The target was a YokU family protein from Bacillales, or possibly one domain of it: MGHNELKICEWCEEKTASPFSSDVYWELPDGSRAIQITHVPGLRCSRCDMEYQEELVINEIEDQLMLIDTRAIDKEIEYNNLMAIPRLLKKNYFRF

The starting binder was a nanobody of 117 residues: QLQLVESGGGLVQAGGSMRLSCAASGFISNYAMGWHRQAPGKQRELVAKIRDESPIYGDSVKGRFTISRDNTKNTVYLQMNSLKVEDTAVYYCAAMTIINGRFRSYWGQGTQVTVSS

The site on the target combined exposed hydrophobic groups with acidic side chains. Target Trp11, in a loop, lay against binder Ala32 from the first complementarity-determining region (CDR1), Lys49 from CDR2 and Met96 from CDR3. CDR2 also met target Cys12, Arg47, Cys48 and Met50. CDR3 covered target Glu10, the strand residues Trp26, Glu27 and Tyr52, and a helix bearing Ile58, Asn59 and Glu62.

All structures, and all judgments of whether binding rose, fell or held steady, were computed rather than measured. Residues are numbered sequentially, without an antibody numbering scheme. Each trial was compared with the parent sequence, the best design up to that point.

## Trial 1: Arg102→His

The CDR3 replacement Arg102→His ranked worse than the parent sequence. The arginine had lain against target Ile58, hydrogen-bonded to Asn59 and formed a salt bridge with Glu62. The variant could not be placed reliably on the target. Histidine is shorter and mostly neutral, so it probably lacked the reach and charge that suited this acidic helix.

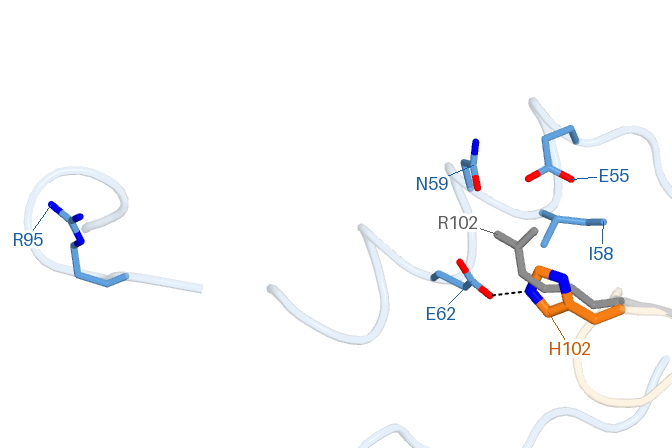
Arg102→His near target Glu55, Ile58, Asn59 and Glu62, with the old side chain gray, the new one orange and target residues blue. Here and below, any dashes link polar atoms that lie close in one sampled model; some don't hold up in repeat predictions, and the text doesn't count them.

## Trial 2: Gly101→Phe/Phe103→Tyr

The CDR3 pair Gly101→Phe/Phe103→Tyr came out behind in the prediction. Binder Gly101 had only grazed target Trp26, Gln53 and Ile58, while Phe103 had rested on Glu10 and Tyr52. No dependable binding geometry emerged. A ring in place of glycine might have crowded the loop, or the added hydroxyl might have fitted poorly, but this trial could not separate the two.

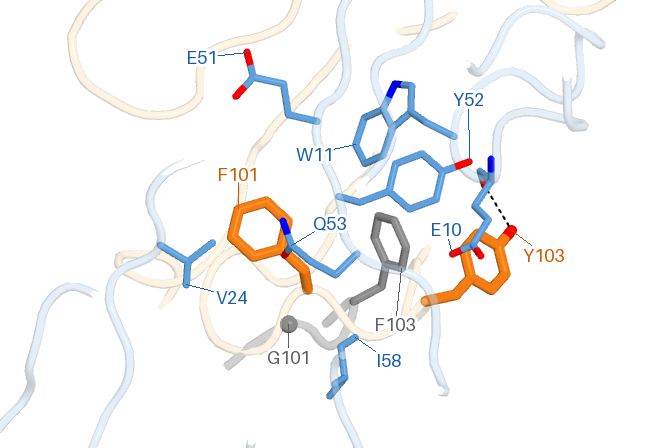
Gly101→Phe/Phe103→Tyr among target residues including Glu10, Tyr52, Gln53 and Ile58.

## Trial 3: Ile99→Tyr

With Ile99→Tyr in CDR3, the nanobody was expected to be a stronger binder. Isoleucine had made no consistent contact, whereas tyrosine lay against target Glu27 and hydrogen-bonded to it. Its longer reach and hydroxyl group apparently put an idle position to use beside a polar partner. Tyr99 was carried forward.

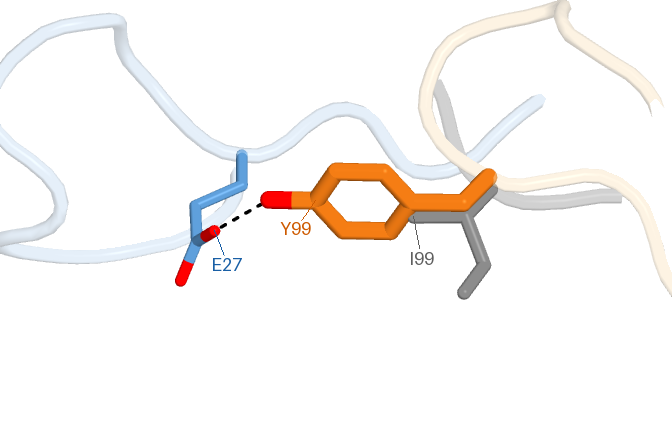
Ile99→Tyr beside target Glu27.

## Trial 4: Arg102→Tyr

Arg102→Tyr ranked far worse than the new parent sequence. The arginine had engaged Ile58, Asn59 and Glu62 on the target helix, and without it the modelled complex was uncertain. Tyrosine offers bulk and hydrogen bonding but cannot form a salt bridge. Together with the histidine result, this suggested that a positive charge on a long, flexible side chain mattered here.

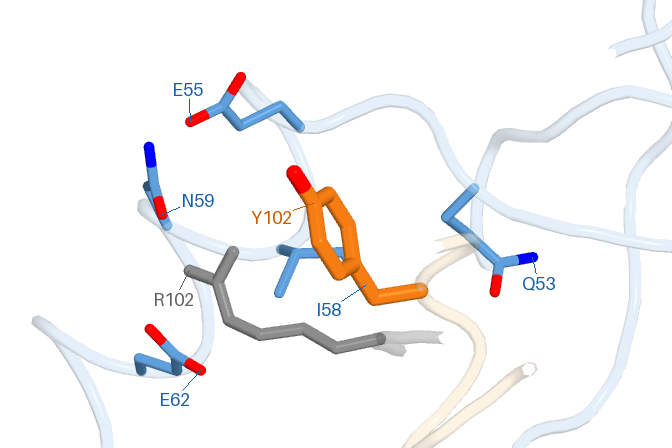
Arg102→Tyr with target Gln53, Glu55, Ile58, Asn59 and Glu62.

## Trial 5: Asn100→Pro

The prediction put Asn100→Pro, in CDR3, far behind. Asparagine had contacted target Trp26 and Glu27 and hydrogen-bonded to the Glu27 backbone. The variant had no well-defined placement. Proline has no polar side chain, lacks a backbone NH and restricts the chain's geometry, any of which could have disturbed the fit against the target strand.

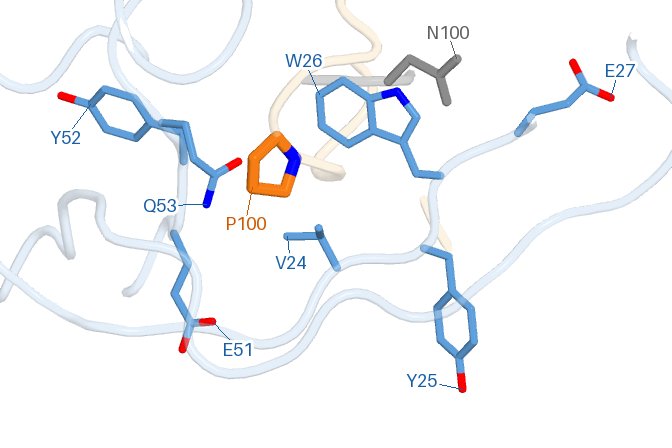
Asn100→Pro, laid onto the parent's pose, near target Tyr25, Trp26, Glu27 and Gln53.

## Trial 6: Tyr99→Arg/Phe103→Ile

Tyr99→Arg/Phe103→Ile was expected to give a much weaker binder. Arg99 formed a salt bridge with target Glu27, Ile103 still touched Glu10 and Tyr52, and binder Gly101 gained a backbone hydrogen bond with Gln53. However, binder Lys49 lost its hydrogen bond to target Trp11, and Arg51 and Asn100 lost their packing against Met50 and Glu27, respectively. A new salt bridge thus did not guarantee a better interface, although neither replacement could be blamed alone.

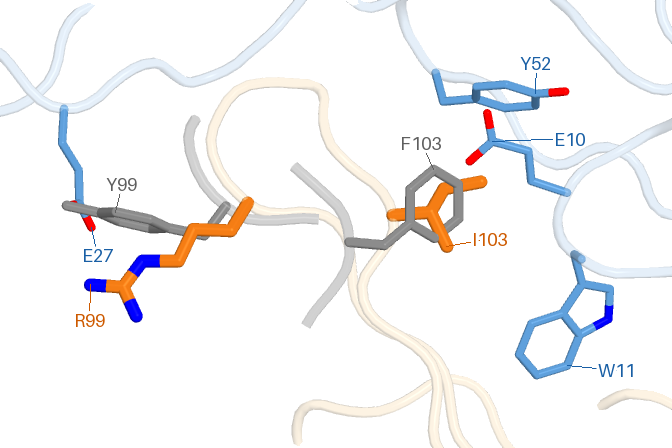
Tyr99→Arg/Phe103→Ile with target Glu10, Trp11, Glu27 and Tyr52.

## Trial 7: Phe103→Tyr

On its own, Phe103→Tyr ranked far worse. Phenylalanine had sat against target Glu10 and Tyr52, and adding a single hydroxyl left the binder without a reliable position. The hydroxyl may have lacked room, or been shielded from water without finding a hydrogen-bond partner. Even a conservative replacement can be costly at a closely fitted position.

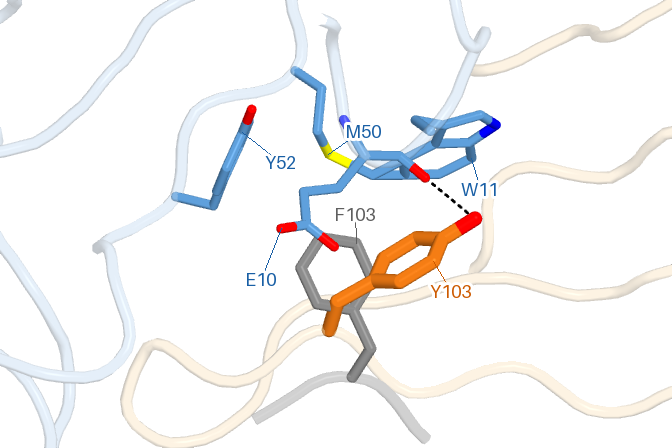
Phe103→Tyr with target Glu10, Trp11, Met50 and Tyr52.

## Trial 8: Gly101→Tyr/Phe103→Ile

Gly101→Tyr/Phe103→Ile came out far behind in the prediction. It put a large ring where glycine had skimmed target Trp26, Gln53 and Ile58, and removed the ring that had met Glu10 and Tyr52. No convincing complex resulted. Crowding at 101 and loss of a flat aromatic surface at 103 were both plausible causes.

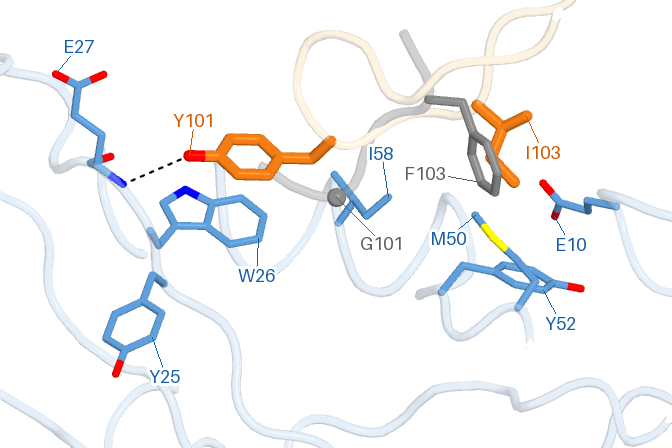
Gly101→Tyr/Phe103→Ile near target Glu10, Trp26, Tyr52 and Ile58.

## Trial 9: Lys49→Glu/Asn100→Tyr

Lys49→Glu/Asn100→Tyr, spanning CDR2 and CDR3, ranked far worse. Both original residues had hydrogen-bonded to the target backbone, Lys49 at Trp11 and Asn100 at Glu27. The variant's binding mode was unresolved. Charged glutamate cannot donate a hydrogen bond as lysine does, and tyrosine is much larger than asparagine, so either replacement could have been responsible.

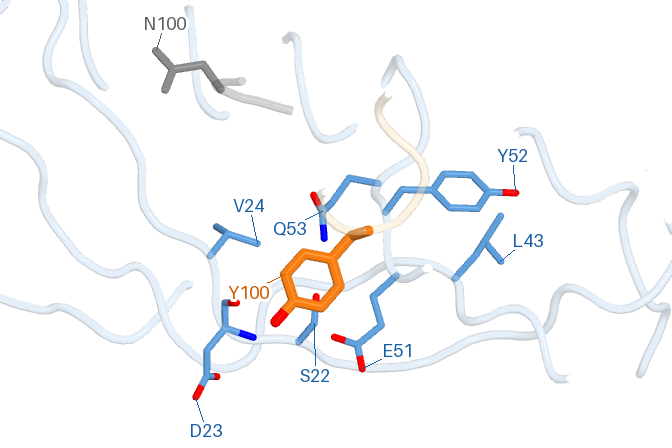
Asn100→Tyr, laid onto the parent's pose, near target Val24, Glu51, Tyr52 and Gln53.

## Trial 10: Met96→Glu

The CDR3 replacement Met96→Glu came out about level with the parent sequence. Methionine had packed against target Trp11 and Met50, whereas glutamate only brushed Trp11. Binder Phe103 picked up contacts with both target residues, which may have compensated for putting a charged group near this hydrophobic patch. The replacement was not carried forward.

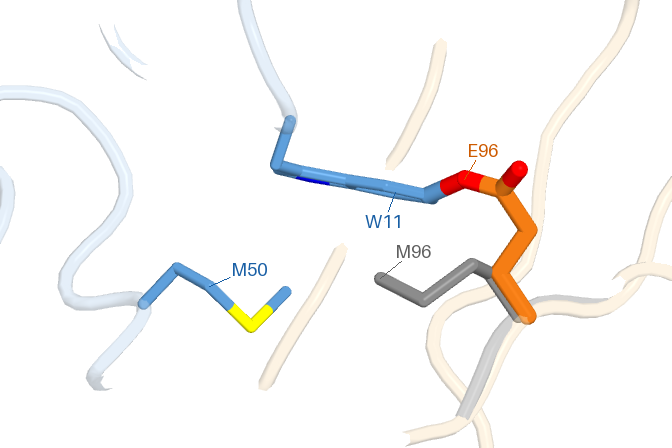
Met96→Glu beside target Trp11 and Met50.

## Trial 11: Ala32→Gly

Ala32→Gly, in CDR1, ranked better. Removing the methyl group reduced this position's contact with target Trp11 to a light touch, but binder Arg51 now lay against the tryptophan. The extra room or backbone freedom may have let neighboring groups settle more comfortably around the large ring. Gly32 joined Tyr99 in the parent sequence.

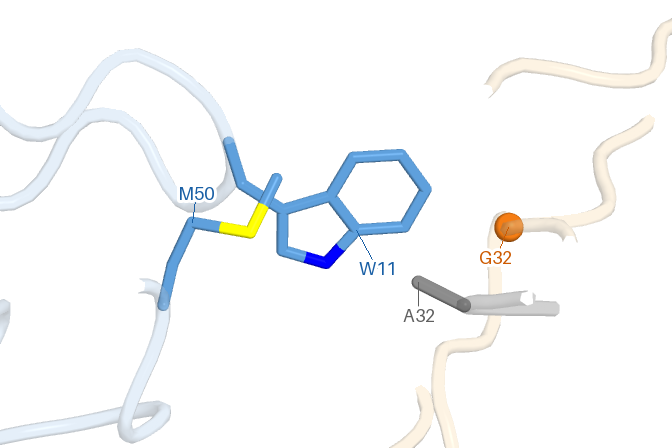
Ala32→Gly beside target Trp11 and Met50.

## Trial 12: Arg51→Ala

A much weaker binder was expected from Arg51→Ala in CDR2. Arginine had stretched across target Trp11 and Met50 and hydrogen-bonded to the backbone of Cys48, while alanine scarcely reached Trp11. Arginine can pack with its stem and bond through its tip, and losing this long, polar side chain probably accounted for the decline.

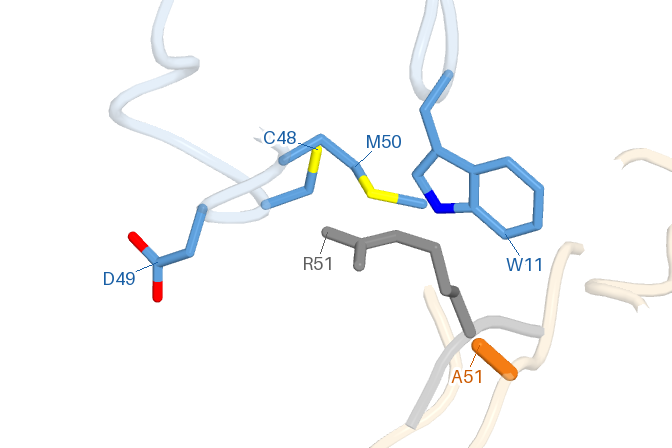
Arg51→Ala with target Trp11, Cys48, Asp49 and Met50.

## Trial 13: Asn100→Met

Asn100→Met ranked worse. Methionine preserved the packing against target Trp26 and Glu27 but lost the hydrogen bond to the Glu27 backbone. Binder Gly101 gained a backbone hydrogen bond with target Gln53, and Arg102 a salt bridge with Glu55. These gains apparently did not make up for losing the small polar amide.

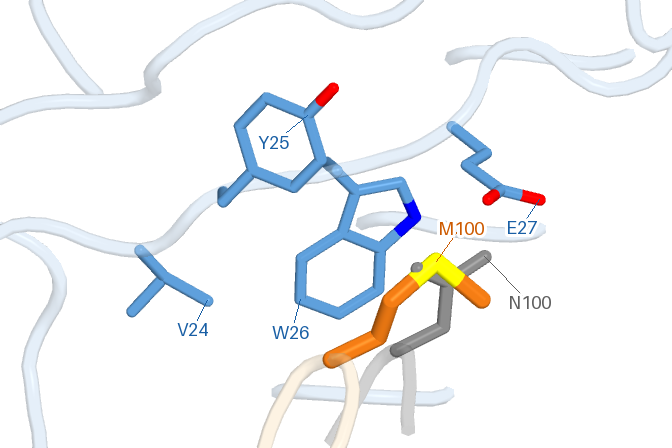
Asn100→Met along target Val24, Tyr25, Trp26 and Glu27.

## Trial 14: Lys49→Met/Met96→Phe

Lys49→Met/Met96→Phe came out far ahead in the prediction. Met49 gave up lysine's hydrogen bond to the backbone of target Trp11 but still packed against that residue, and Phe96 contacted both Trp11 and Met50. The binder also shifted, bringing its framework into play. Binder His36 lay against Trp11 and hydrogen-bonded to its backbone, and Arg44 formed a salt bridge with target Glu13. Binder Arg51 lost its packing on Trp11 and Met50 and its bond to Cys48.

A more hydrophobic enclosure for the tryptophan, together with the framework contacts, plausibly explained the gain. Neither replacement was tested alone, and both were carried forward.

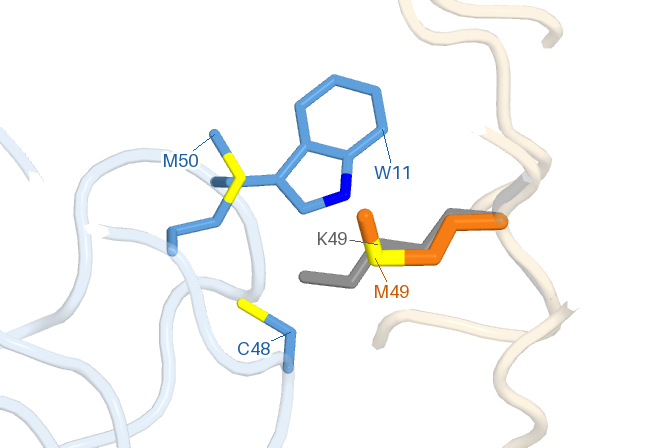
Lys49→Met, with the old binder laid onto the new pose, near target Trp11, Cys48 and Met50.

## Trial 15: Met49→Leu/Gly101→Gln

Met49→Leu/Gly101→Gln ranked far worse than the updated parent sequence. Binder Met49 had rested on target Trp11, and Gly101 had made a backbone-to-backbone hydrogen bond with Gln53. The variant could not be positioned with confidence. Branched leucine may have fitted the tryptophan less well, or a side chain at 101 may have obstructed the close approach of the two backbones.

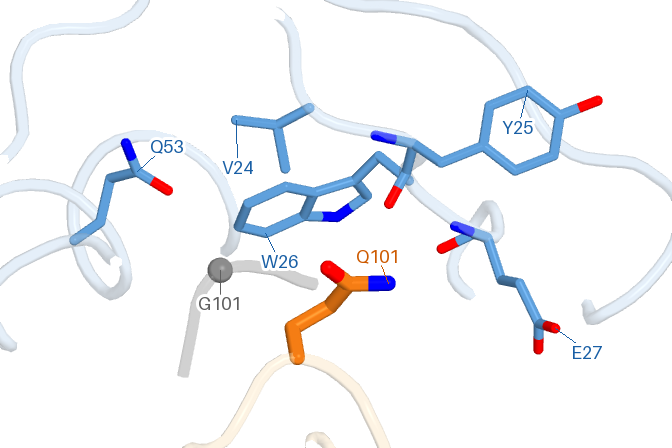
Gly101→Gln, laid onto the parent's pose, near target Val24, Tyr25, Trp26, Glu27 and Gln53.

## Trial 16: Arg51→Leu

Arg51→Leu fell far behind in the prediction. In the shifted complex, the arginine had only grazed target Asp49 and Met50. Leucine made no lasting contact, while binder Arg44 gained packing against target Glu13. These contacts did not explain so large a decline, although longer-range attraction between arginine and the acidic target may have contributed.

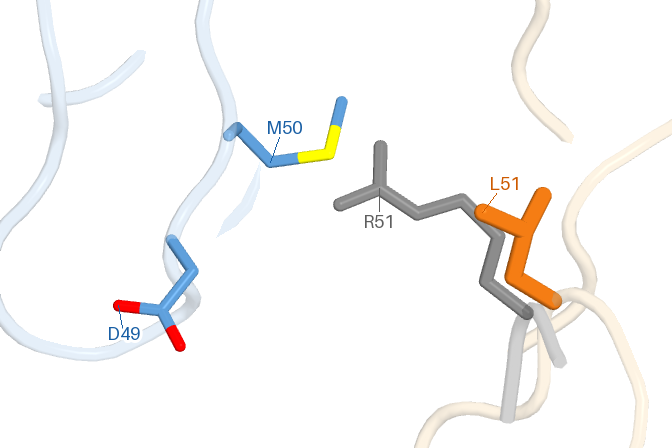
Arg51→Leu beside target Asp49 and Met50.

## Trial 17: Asn100→Asp

With Asn100→Asp, the nanobody was expected to be a much weaker binder. Aspartate kept the contact with target Trp26 and the hydrogen bond to the Glu27 backbone, but binder Tyr99 no longer packed against Glu27, nor framework Leu46 against Trp11. Because aspartate closely matches asparagine in shape, its negative charge beside target Glu27 was the likely difficulty.

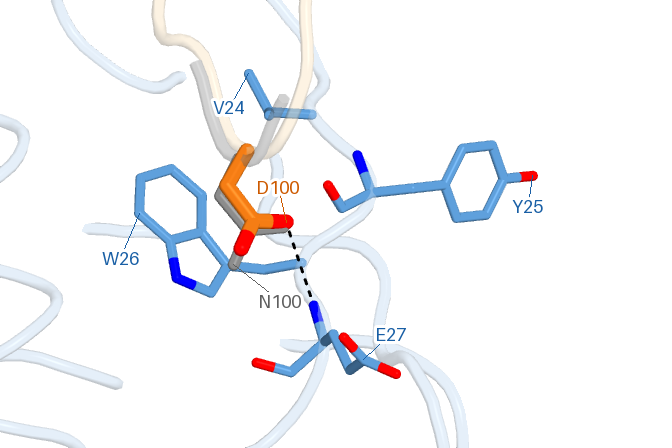
Asn100→Asp along target Val24, Tyr25, Trp26 and Glu27.

## The final design and the target's preferences

The best design carried Ala32→Gly/Lys49→Met/Met96→Phe/Ile99→Tyr. It ranked far better than the starting nanobody, and its interface was predicted with confidence.

Its sequence was: QLQLVESGGGLVQAGGSMRLSCAASGFISNYGMGWHRQAPGKQRELVAMIRDESPIYGDSVKGRFTISRDNTKNTVYLQMNSLKVEDTAVYYCAAFTIYNGRFRSYWGQGTQVTVSS

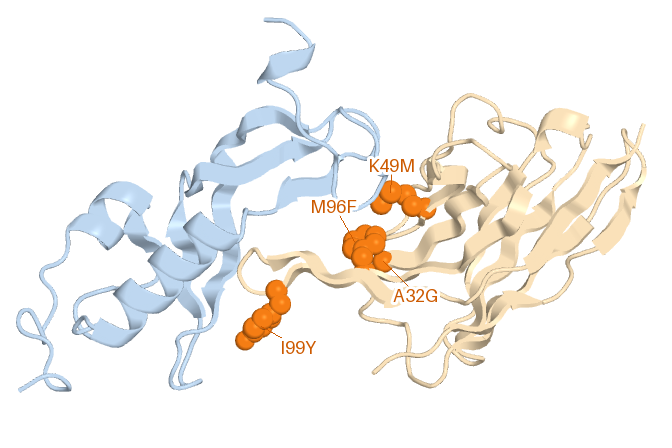
The final complex, with the target pale blue, the binder pale orange and the side chains that differ from the start shown as orange spheres.

The predictions favored a roomy, largely hydrophobic enclosure for target Trp11. Binder Leu46, Met49, Ala94, Phe96 and Phe103 lined it, His36 bonded to the tryptophan's backbone, and glycine was preferred to alanine at 32. Met49 and Phe96 were favored as a pair. Framework salt bridges added to this patch, joining binder Arg44 to target Glu13 and binder Asp59 to target Arg47.

Along the target's strands and helix, the predictions favored a specific run of CDR3 residues: tyrosine at 99 to hydrogen-bond with Glu27, a small neutral amide at 100 for the Glu27 backbone, arginine at 102 for Glu55 and Glu62, and a plain phenyl ring at 103 against Glu10, Trp11, Met50 and Tyr52. Glycine appeared to suit 101, beside the Gln53 backbone, although it was only ever replaced alongside another residue. Arginine was also preferred at 51, despite having little contact in the final complex.

The predictions disfavored removing the arginine at 51 or 102, putting an acid, proline or methionine at 100, adding a hydroxyl at 103 and, less certainly, adding bulk at 101.